# Editing a nanobody against a GntR family regulator

Our target was a GntR family transcriptional regulator from Streptomyces uncialis, possibly just one domain of it.

Target sequence: MSYGPDDQIERDAPDAPYEQLAEILRARIARGDWKPDRALTAETRLSGEYKLSRPTIRRAIDALVDAGLVYRVPGRGAFVTARGAGGDT

Starting nanobody: QVQLVESGGGLVQAGGSLRLSCAASGRTSSIAAFGWFRQAPGKEREFVAVVEWSTGETDYAHSVKGRFTISRDNAKNTVYLQMNSLKPEDTAVYYCAVLGDEDEEPLFDYWGQGTQVTVSS

Predicted complex (target, then binder):
């Protein structure tokens, strides 16, 4: 399954919702929706945008951290790495 | 309005240790977190370590976990990076940065000039 930055979660797809969201967010990061070292959209807002629980959002973000696309600042949220931003800037 | 001064870089043999310091001055009352980042030649800047200033909670990039330790001295508005078991791939310019929380979109706004760390094999 291939996901673009404007895709929505498909409940009937074989990939789990957190996997789908991780790929969607990866695509959004690569498109440049967030600058390097800038905070991602807050978990509460992502929860509303994608209709997913906060634990599911966190699990998707964890996958991005494992991939080196995002890092966390305790108490402050998740931030995009320069590598993740895909920038030919 | 925050100025950051890094120090402690240099040349060291693989397996060795270095301790970096970063002192903040200016309007330090709004600092939310300190971070260490690094950039090797021809590569993108990458995250190394972070400490949330009020709680002292820390996190690390996977590549440095267990080898690097970030710590703080609140009285001096100073953060340290203890780097042990250094490897040639740790060679980079290391930057200290602070998280500003005055914008709608928090980001690391203030950056030091960087200090060179070179690890020879």
């Amino acid at each position: 399954m291939s996901y673009g930055p404007d895709d929505q979660i498909e409940r009937d797809a074989p990939d789990a919702p957190y996997e789908q969201l991780a790929e969607i967010l990866r695509a959004r990061i690569a498109r440049g929706d967030w600058k390097p070292d800038r905070a991602l959209t807050a978990e509460t807002r992502l929860s509303g945008e994608y209709k997913l629980s906060r634990p599911t959002i966190r699990r998707a973000i964890d996958a991005l951290v494992d991939a080196g696309l995002v890092y966390r600042v305790p108490g402050r949220g998740a931030f995009v790495t320069a590598r993740g931003a895909g920038g030919d800037t | 309005q925050v100025q950051l001064v890094e120090s402690g870089g240099g040349l060291v043999q693989a397996g060795g240790s270095l301790r970096l310091s970063c002192a903040a001055s200016g309007r330090t009352s709004s600092i939310a977190a300190f971070g260490w980042f690094r950039q090797a030649p021809g590569k993108e800047r990458e995250f190394v370590a972070v400490v949330e200033w009020s709680t002292g909670e820390t996190d690390y990039a996977h590549s440095v976990k267990g080898r690097f330790t970030i710590s703080r001295d609140n009285a001096k508005n100073t953060v340290y990076l203890q780097m042990n078991s250094l490897k040639p791939e740790d060679t980079a310019v290391y930057y200290c940065a602070v998280l500003g929380d005055e914008d709608e979109e928090p980001l690391f706004d203030y950056w030091g000039q960087g200090t060179q760390v070179t690890v020879s094999s």

The site on the target combined a loop carrying D37, R38 and A39, a strand region with Y71, V73, R76 and F79 around the loop residue P74, and helical A82 and R83. Numbering ran sequentially along each chain, with no antibody scheme.

Every structure here was modelled, and every verdict on binding was a prediction drawn from the modelled interface, never a measurement. In each round a script edited the best design so far, the incumbent, and the result was compared with it.

## CDR3 and the target's D37 loop

Round 1 made L107E+F108N. The nanobody's L107 had rested against target D37 and R38, while F108 had hydrogen-bonded to D37, backbone to backbone, and lain against D37, Y71, V73 and F79. Computed binding went down. The model could not place the variant reliably, perhaps because polar side chains covered that largely hydrophobic patch poorly.

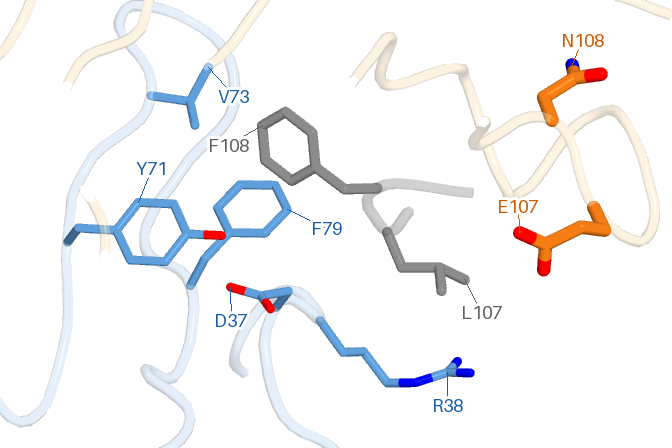
L107E+F108N overlaid on the earlier pose, with old side chains gray, new ones orange, and target D37, R38, Y71, V73 and F79 blue. Only one of the repeated predictions is pictured each time, with dashes for its possible hydrogen bonds; a bond that most other predictions lack is treated as absent in the text.

Round 2 tried L99H+F108Y, where L99 had leaned on target R76 and F79, and F108 on that same patch. The variant scored below the incumbent, again without a dependable pose. Both edits added polar atoms to greasy contacts, and either could have been responsible.

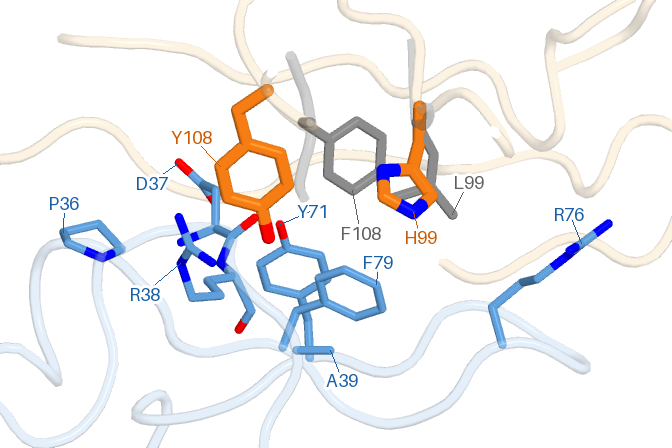
L99H+F108Y overlaid on the earlier pose, near target D37, Y71, R76 and F79.

Round 3 brought A32I+L107G. A32, in CDR1, had touched target R76, and L107 had met D37 and R38. The predicted effect was strongly positive, and this became the incumbent. I32 still met R76, while G107 only grazed D37, R38 and F79. The nanobody's D109 gained a salt bridge to target R38 and its H62 a hydrogen bond to target D66, although its D101 lost a salt bridge to R76. Glycine may have let CDR3 settle, or isoleucine may have covered the arginine's stem better.

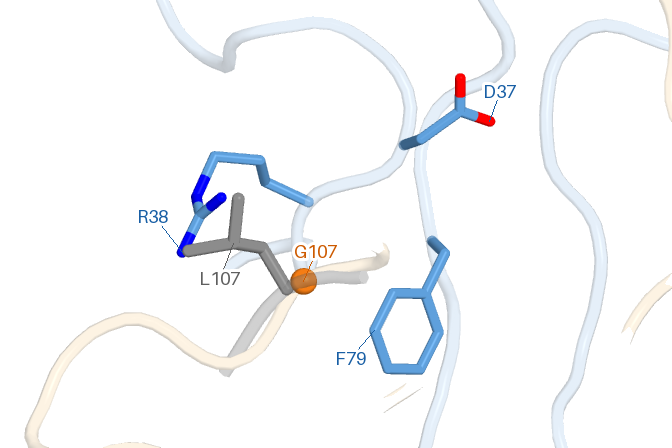
L107G beside target D37, R38 and F79.

Round 4 applied G107L+D109E to that lightly touching glycine and the aspartate paired with target R38. Computed binding fell sharply. L107 lay against R38, but E109 held no lasting contact. Leucine may have crowded the arginine, or the longer acid may have missed it.

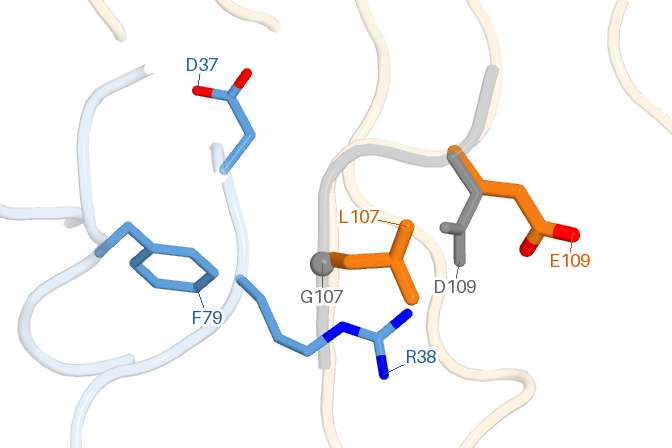
G107L+D109E with target D37, R38 and F79.

## CDR1, CDR2 and CDR3 along the target's strands

Round 5 combined I32Y+T58L+F108N. I32 had sat on target R76, T58 in CDR2 had brushed P74, and F108 had covered the Y71 and V73 patch. By the model, this variant was far less likely to bind. No trustworthy pose emerged, and losing the ring at 108 was a suspect shared with round 1.

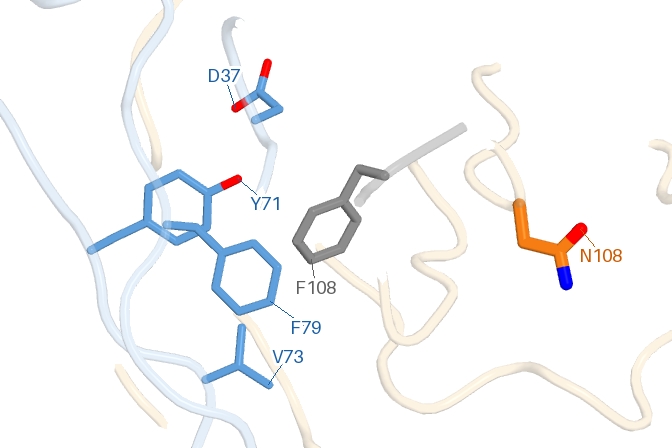
F108N overlaid on the earlier pose, facing target D37, Y71, V73 and F79.

In round 6 came E57Y+D59Q+E105D. E57 had touched target P74, D59 had skimmed R72, and E105 had held R38 through a salt bridge and a backbone hydrogen bond. The set was predicted to be harmless but no help, so the incumbent stayed. Y57 and Q59 both met P74, and D105 kept both links to R38. Apparently the shorter acid could do the same job.

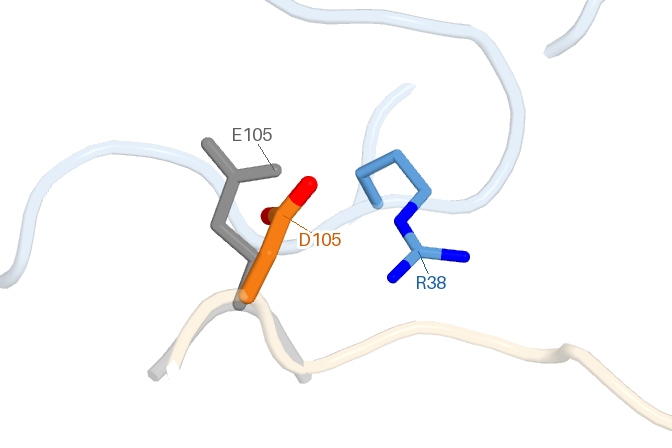
E105D next to target R38.

Round 7 was T58Q+P106V+F108R. T58 had been at the edge of target P74, P106 had bonded backbone to backbone with A39, and F108 had occupied its usual patch. The design scored far below the incumbent and had no convincing pose. Valine may have loosened a loop that proline stiffened, and arginine would have brought charge onto a hydrophobic surface.

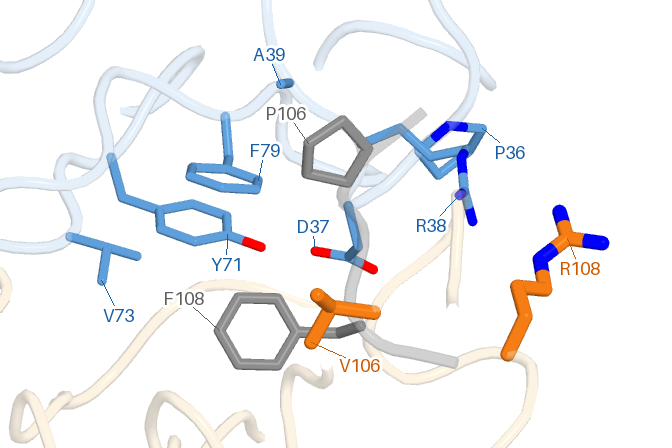
P106V+F108R overlaid on the earlier pose, by target D37, A39, Y71 and V73.

Round 8 introduced S29D+G100E+D109Y. Neither S29 nor G100 had held a stable contact, whereas D109 had its salt bridge to target R38. Computed binding went up, and all these edits were carried forward. D29 and E100 made no lasting contact, and Y109 lay against R38. The nanobody's D59, L99 and P106 gained contacts with target P74, V73 and F79 respectively, while its E105 lost the backbone bond to R38. An aromatic ring can pair well with arginine, though tyrosine's share was not isolated.

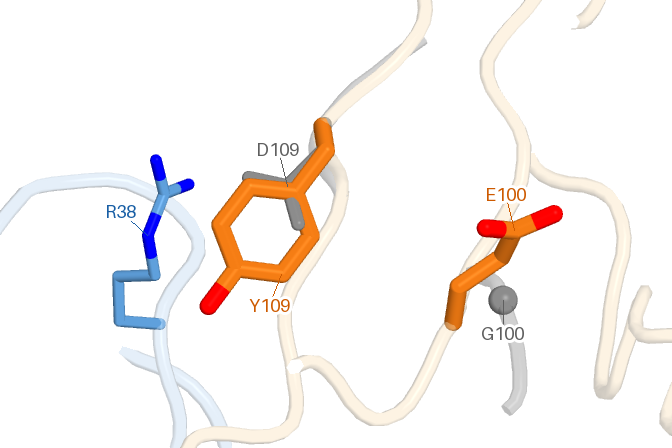
G100E+D109Y, with target R38.

Round 9 tested L99I+E105Y+F108I. L99 had spanned target V73, R76 and F79, and E105 had by then only brushed R38. F108 had touched D37, Y71 and V73, with backbone bonds to D37 and R38. The predicted effect was strongly negative. I99 kept only F79, and Y105 found no regular partner. I108 retained the backbone bonds but lost Y71 and V73, suggesting that being hydrophobic was not enough without the right shape and reach.

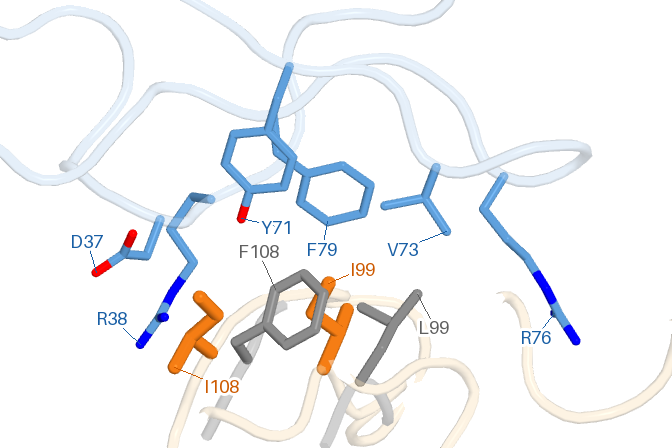
L99I+F108I among target D37, Y71, V73, R76 and F79.

For round 10, I32M+F108L changed the isoleucine on target R76 and the ring on D37, Y71 and V73. The pair was predicted to be very harmful. M32 still touched R76, but L108 lost V73 and the backbone bond to R38. The nanobody's P106 also let go of target A39, and its W111 of D37. The ring had probably helped seat this whole stretch.

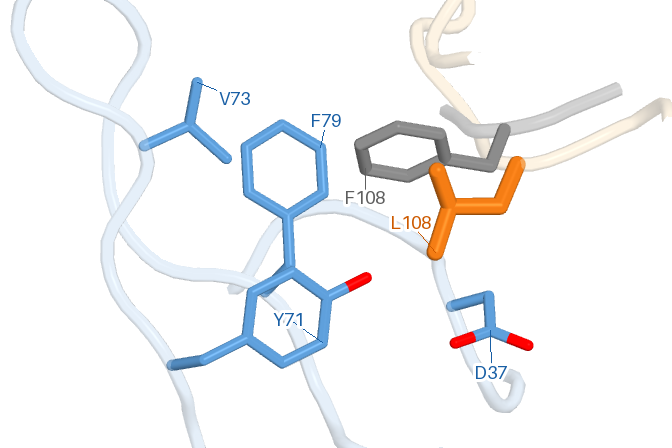
F108L opposite target D37, Y71, V73 and F79.

Round 11 made I32F+E52F+Y109I. I32 and E52 had both lain against target R76, E52 with a salt bridge, and Y109 had rested on R38. Computed binding dropped steeply, and the model found no reliable placement. Plausibly, R76 had lost its counter-charge and been crowded by rings, while R38 had lost its aromatic partner.

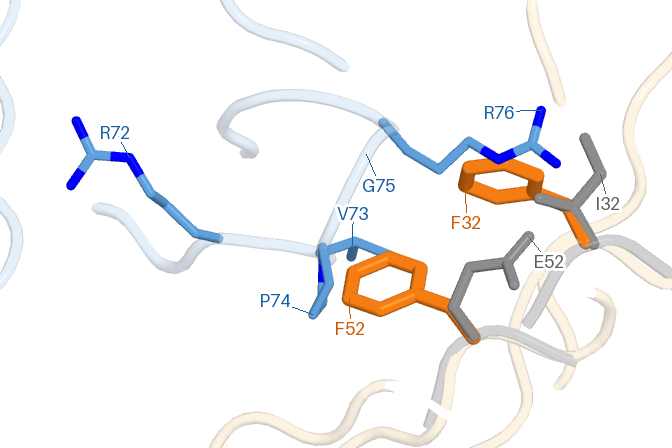
I32F+E52F overlaid on the earlier pose, around target V73, P74 and R76.

## CDR2 and the surface around target V73 and P74

Round 12 carried V50L+D59G+F108L. V50 had touched target V73, D59 had touched P74, and F108 had reached D37, Y71 and V73. The model made this variant much less likely to bind. Its pose was uncertain, but altering V73's partners at both 50 and 108 could have spoiled the fit.

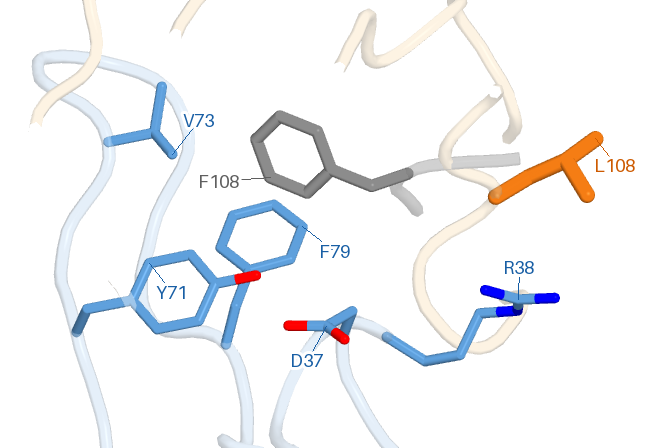
F108L overlaid on the earlier pose, with target D37, R38, Y71, V73 and F79.

Round 13 paired V50L+E57W, enlarging the residues on target V73 and P74. It scored far below the incumbent. L50 still met V73, W57 had no persistent contact, and the nanobody shifted. Its framework F47 slid from target Y71 to V73 and P74, its I32 left R76, and its L99 left V73. A new salt bridge from its E44 to target R83 did not compensate. The extra bulk probably displaced the nanobody.

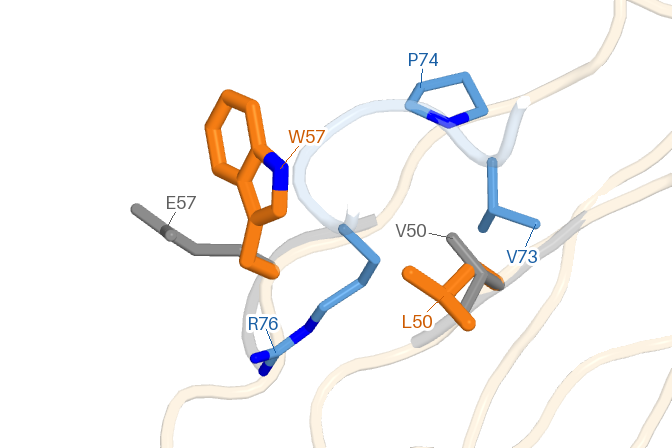
V50L+E57W with target V73, P74 and R76, the old binder overlaid on the new pose.

## The CDR loops at the edges of the site

Round 14 tried A33F+G107D. A33 had just grazed target V73, and G107 had done likewise with D37, R38 and F79. The predicted effect was heavily negative, with no credible pose. Light contact may have meant little spare room, and aspartate could also have been repelled by target D37.

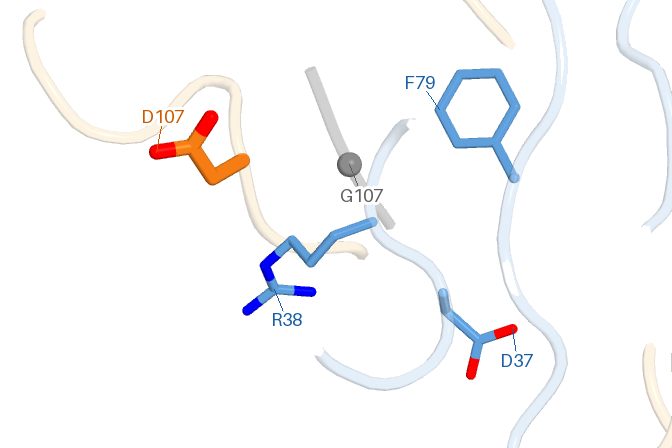
G107D overlaid on the earlier pose, near target D37, R38 and F79.

Round 15 was T58L+L99F, at the threonine skimming target P74 and the leucine across V73, R76 and F79. Computed binding went far down. Both new residues kept those contacts, and the nanobody's E46 reached target R83. However, its E52 stopped lying against R76, its D59 left P74, and its P106 lost the backbone bond to A39. The larger ring may have nudged its neighbours out of place.

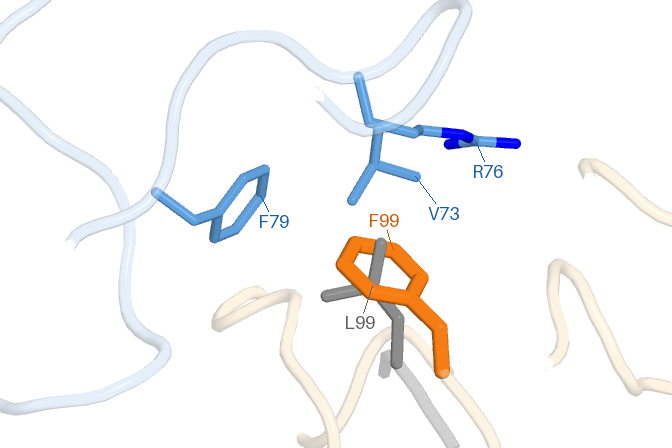
L99F against target V73, R76 and F79.

Round 16 made D59G+D103N. D59 had rested on target P74, while D103, in CDR3, had lacked a regular partner. The pair was predicted to be helpful and became the incumbent. G59 only brushed P74, and N103 still had no partner, so the contacts did not explain the gain. It did suggest that D59G had not been the main problem in round 12.

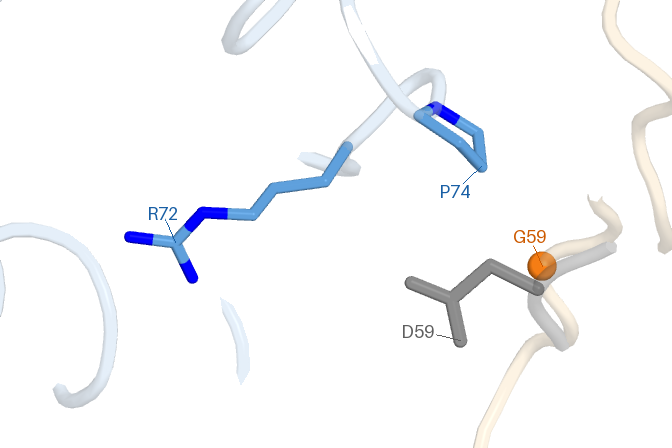
D59G beside target R72 and P74.

Round 17 applied G107L+Y109D to the glycine near target D37, R38 and F79 and the tyrosine on R38. By the model, binding became far less likely, and no pose could be trusted. Both starting residues had returned. As in round 4, leucine may have crowded the loop, although position 109 again changed alongside it.

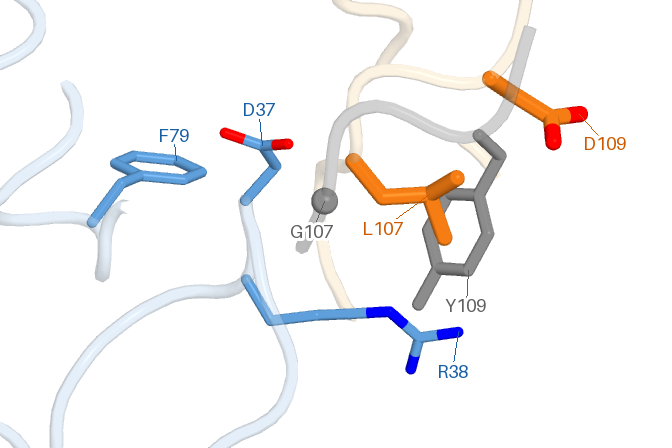
G107L+Y109D with target D37, R38 and F79.

## What the target wanted

The best design overall came from round 16 and carried S29D+A32I+D59G+G100E+D103N+L107G+D109Y. Its computed binding was far above the start's, with moderate confidence in the modelled interface.

Final nanobody: QVQLVESGGGLVQAGGSLRLSCAASGRTDSIIAFGWFRQAPGKEREFVAVVEWSTGETGYAHSVKGRFTISRDNAKNTVYLQMNSLKPEDTAVYYCAVLEDENEEPGFYYWGQGTQVTVSS

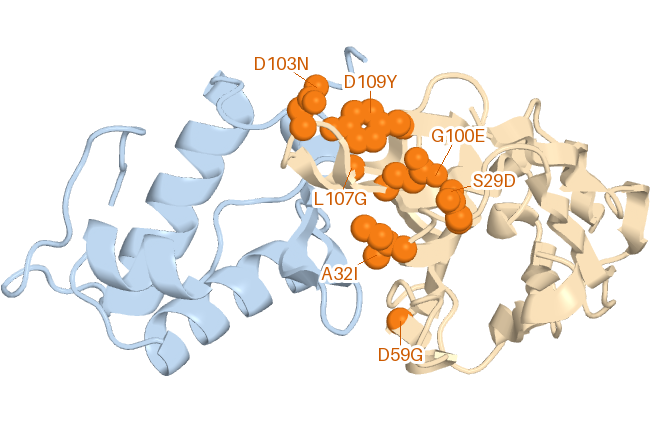
The final complex, target pale blue and nanobody pale orange, with side chains that differ from the start as orange spheres.

So what did the predictions favor? In CDR3, they favored phenylalanine at 108, reaching target Y71 and V73 while its backbone bonded to D37. Every variant replacing it scored lower, though always with other edits present. They also favored leucine at 99 across target V73, R76 and F79, proline at 106 on A39, glycine at 107, and tyrosine at 109 against R38.

Target R76 was best served by the nanobody's aliphatic I32 and acidic E52, and target V73 by a compact V50. The framework, never edited, supplied F37 and F47 on target Y71, R45 and W111 on D37, and E44 on A82 and R83. Positions 59 and 105 appeared to tolerate some change.

The predictions argued against polar or smaller replacements at 108, leucine or acids at 107, and added bulk at 33, 50 or 99. Since no edit was tested alone, these remained inferences from combinations.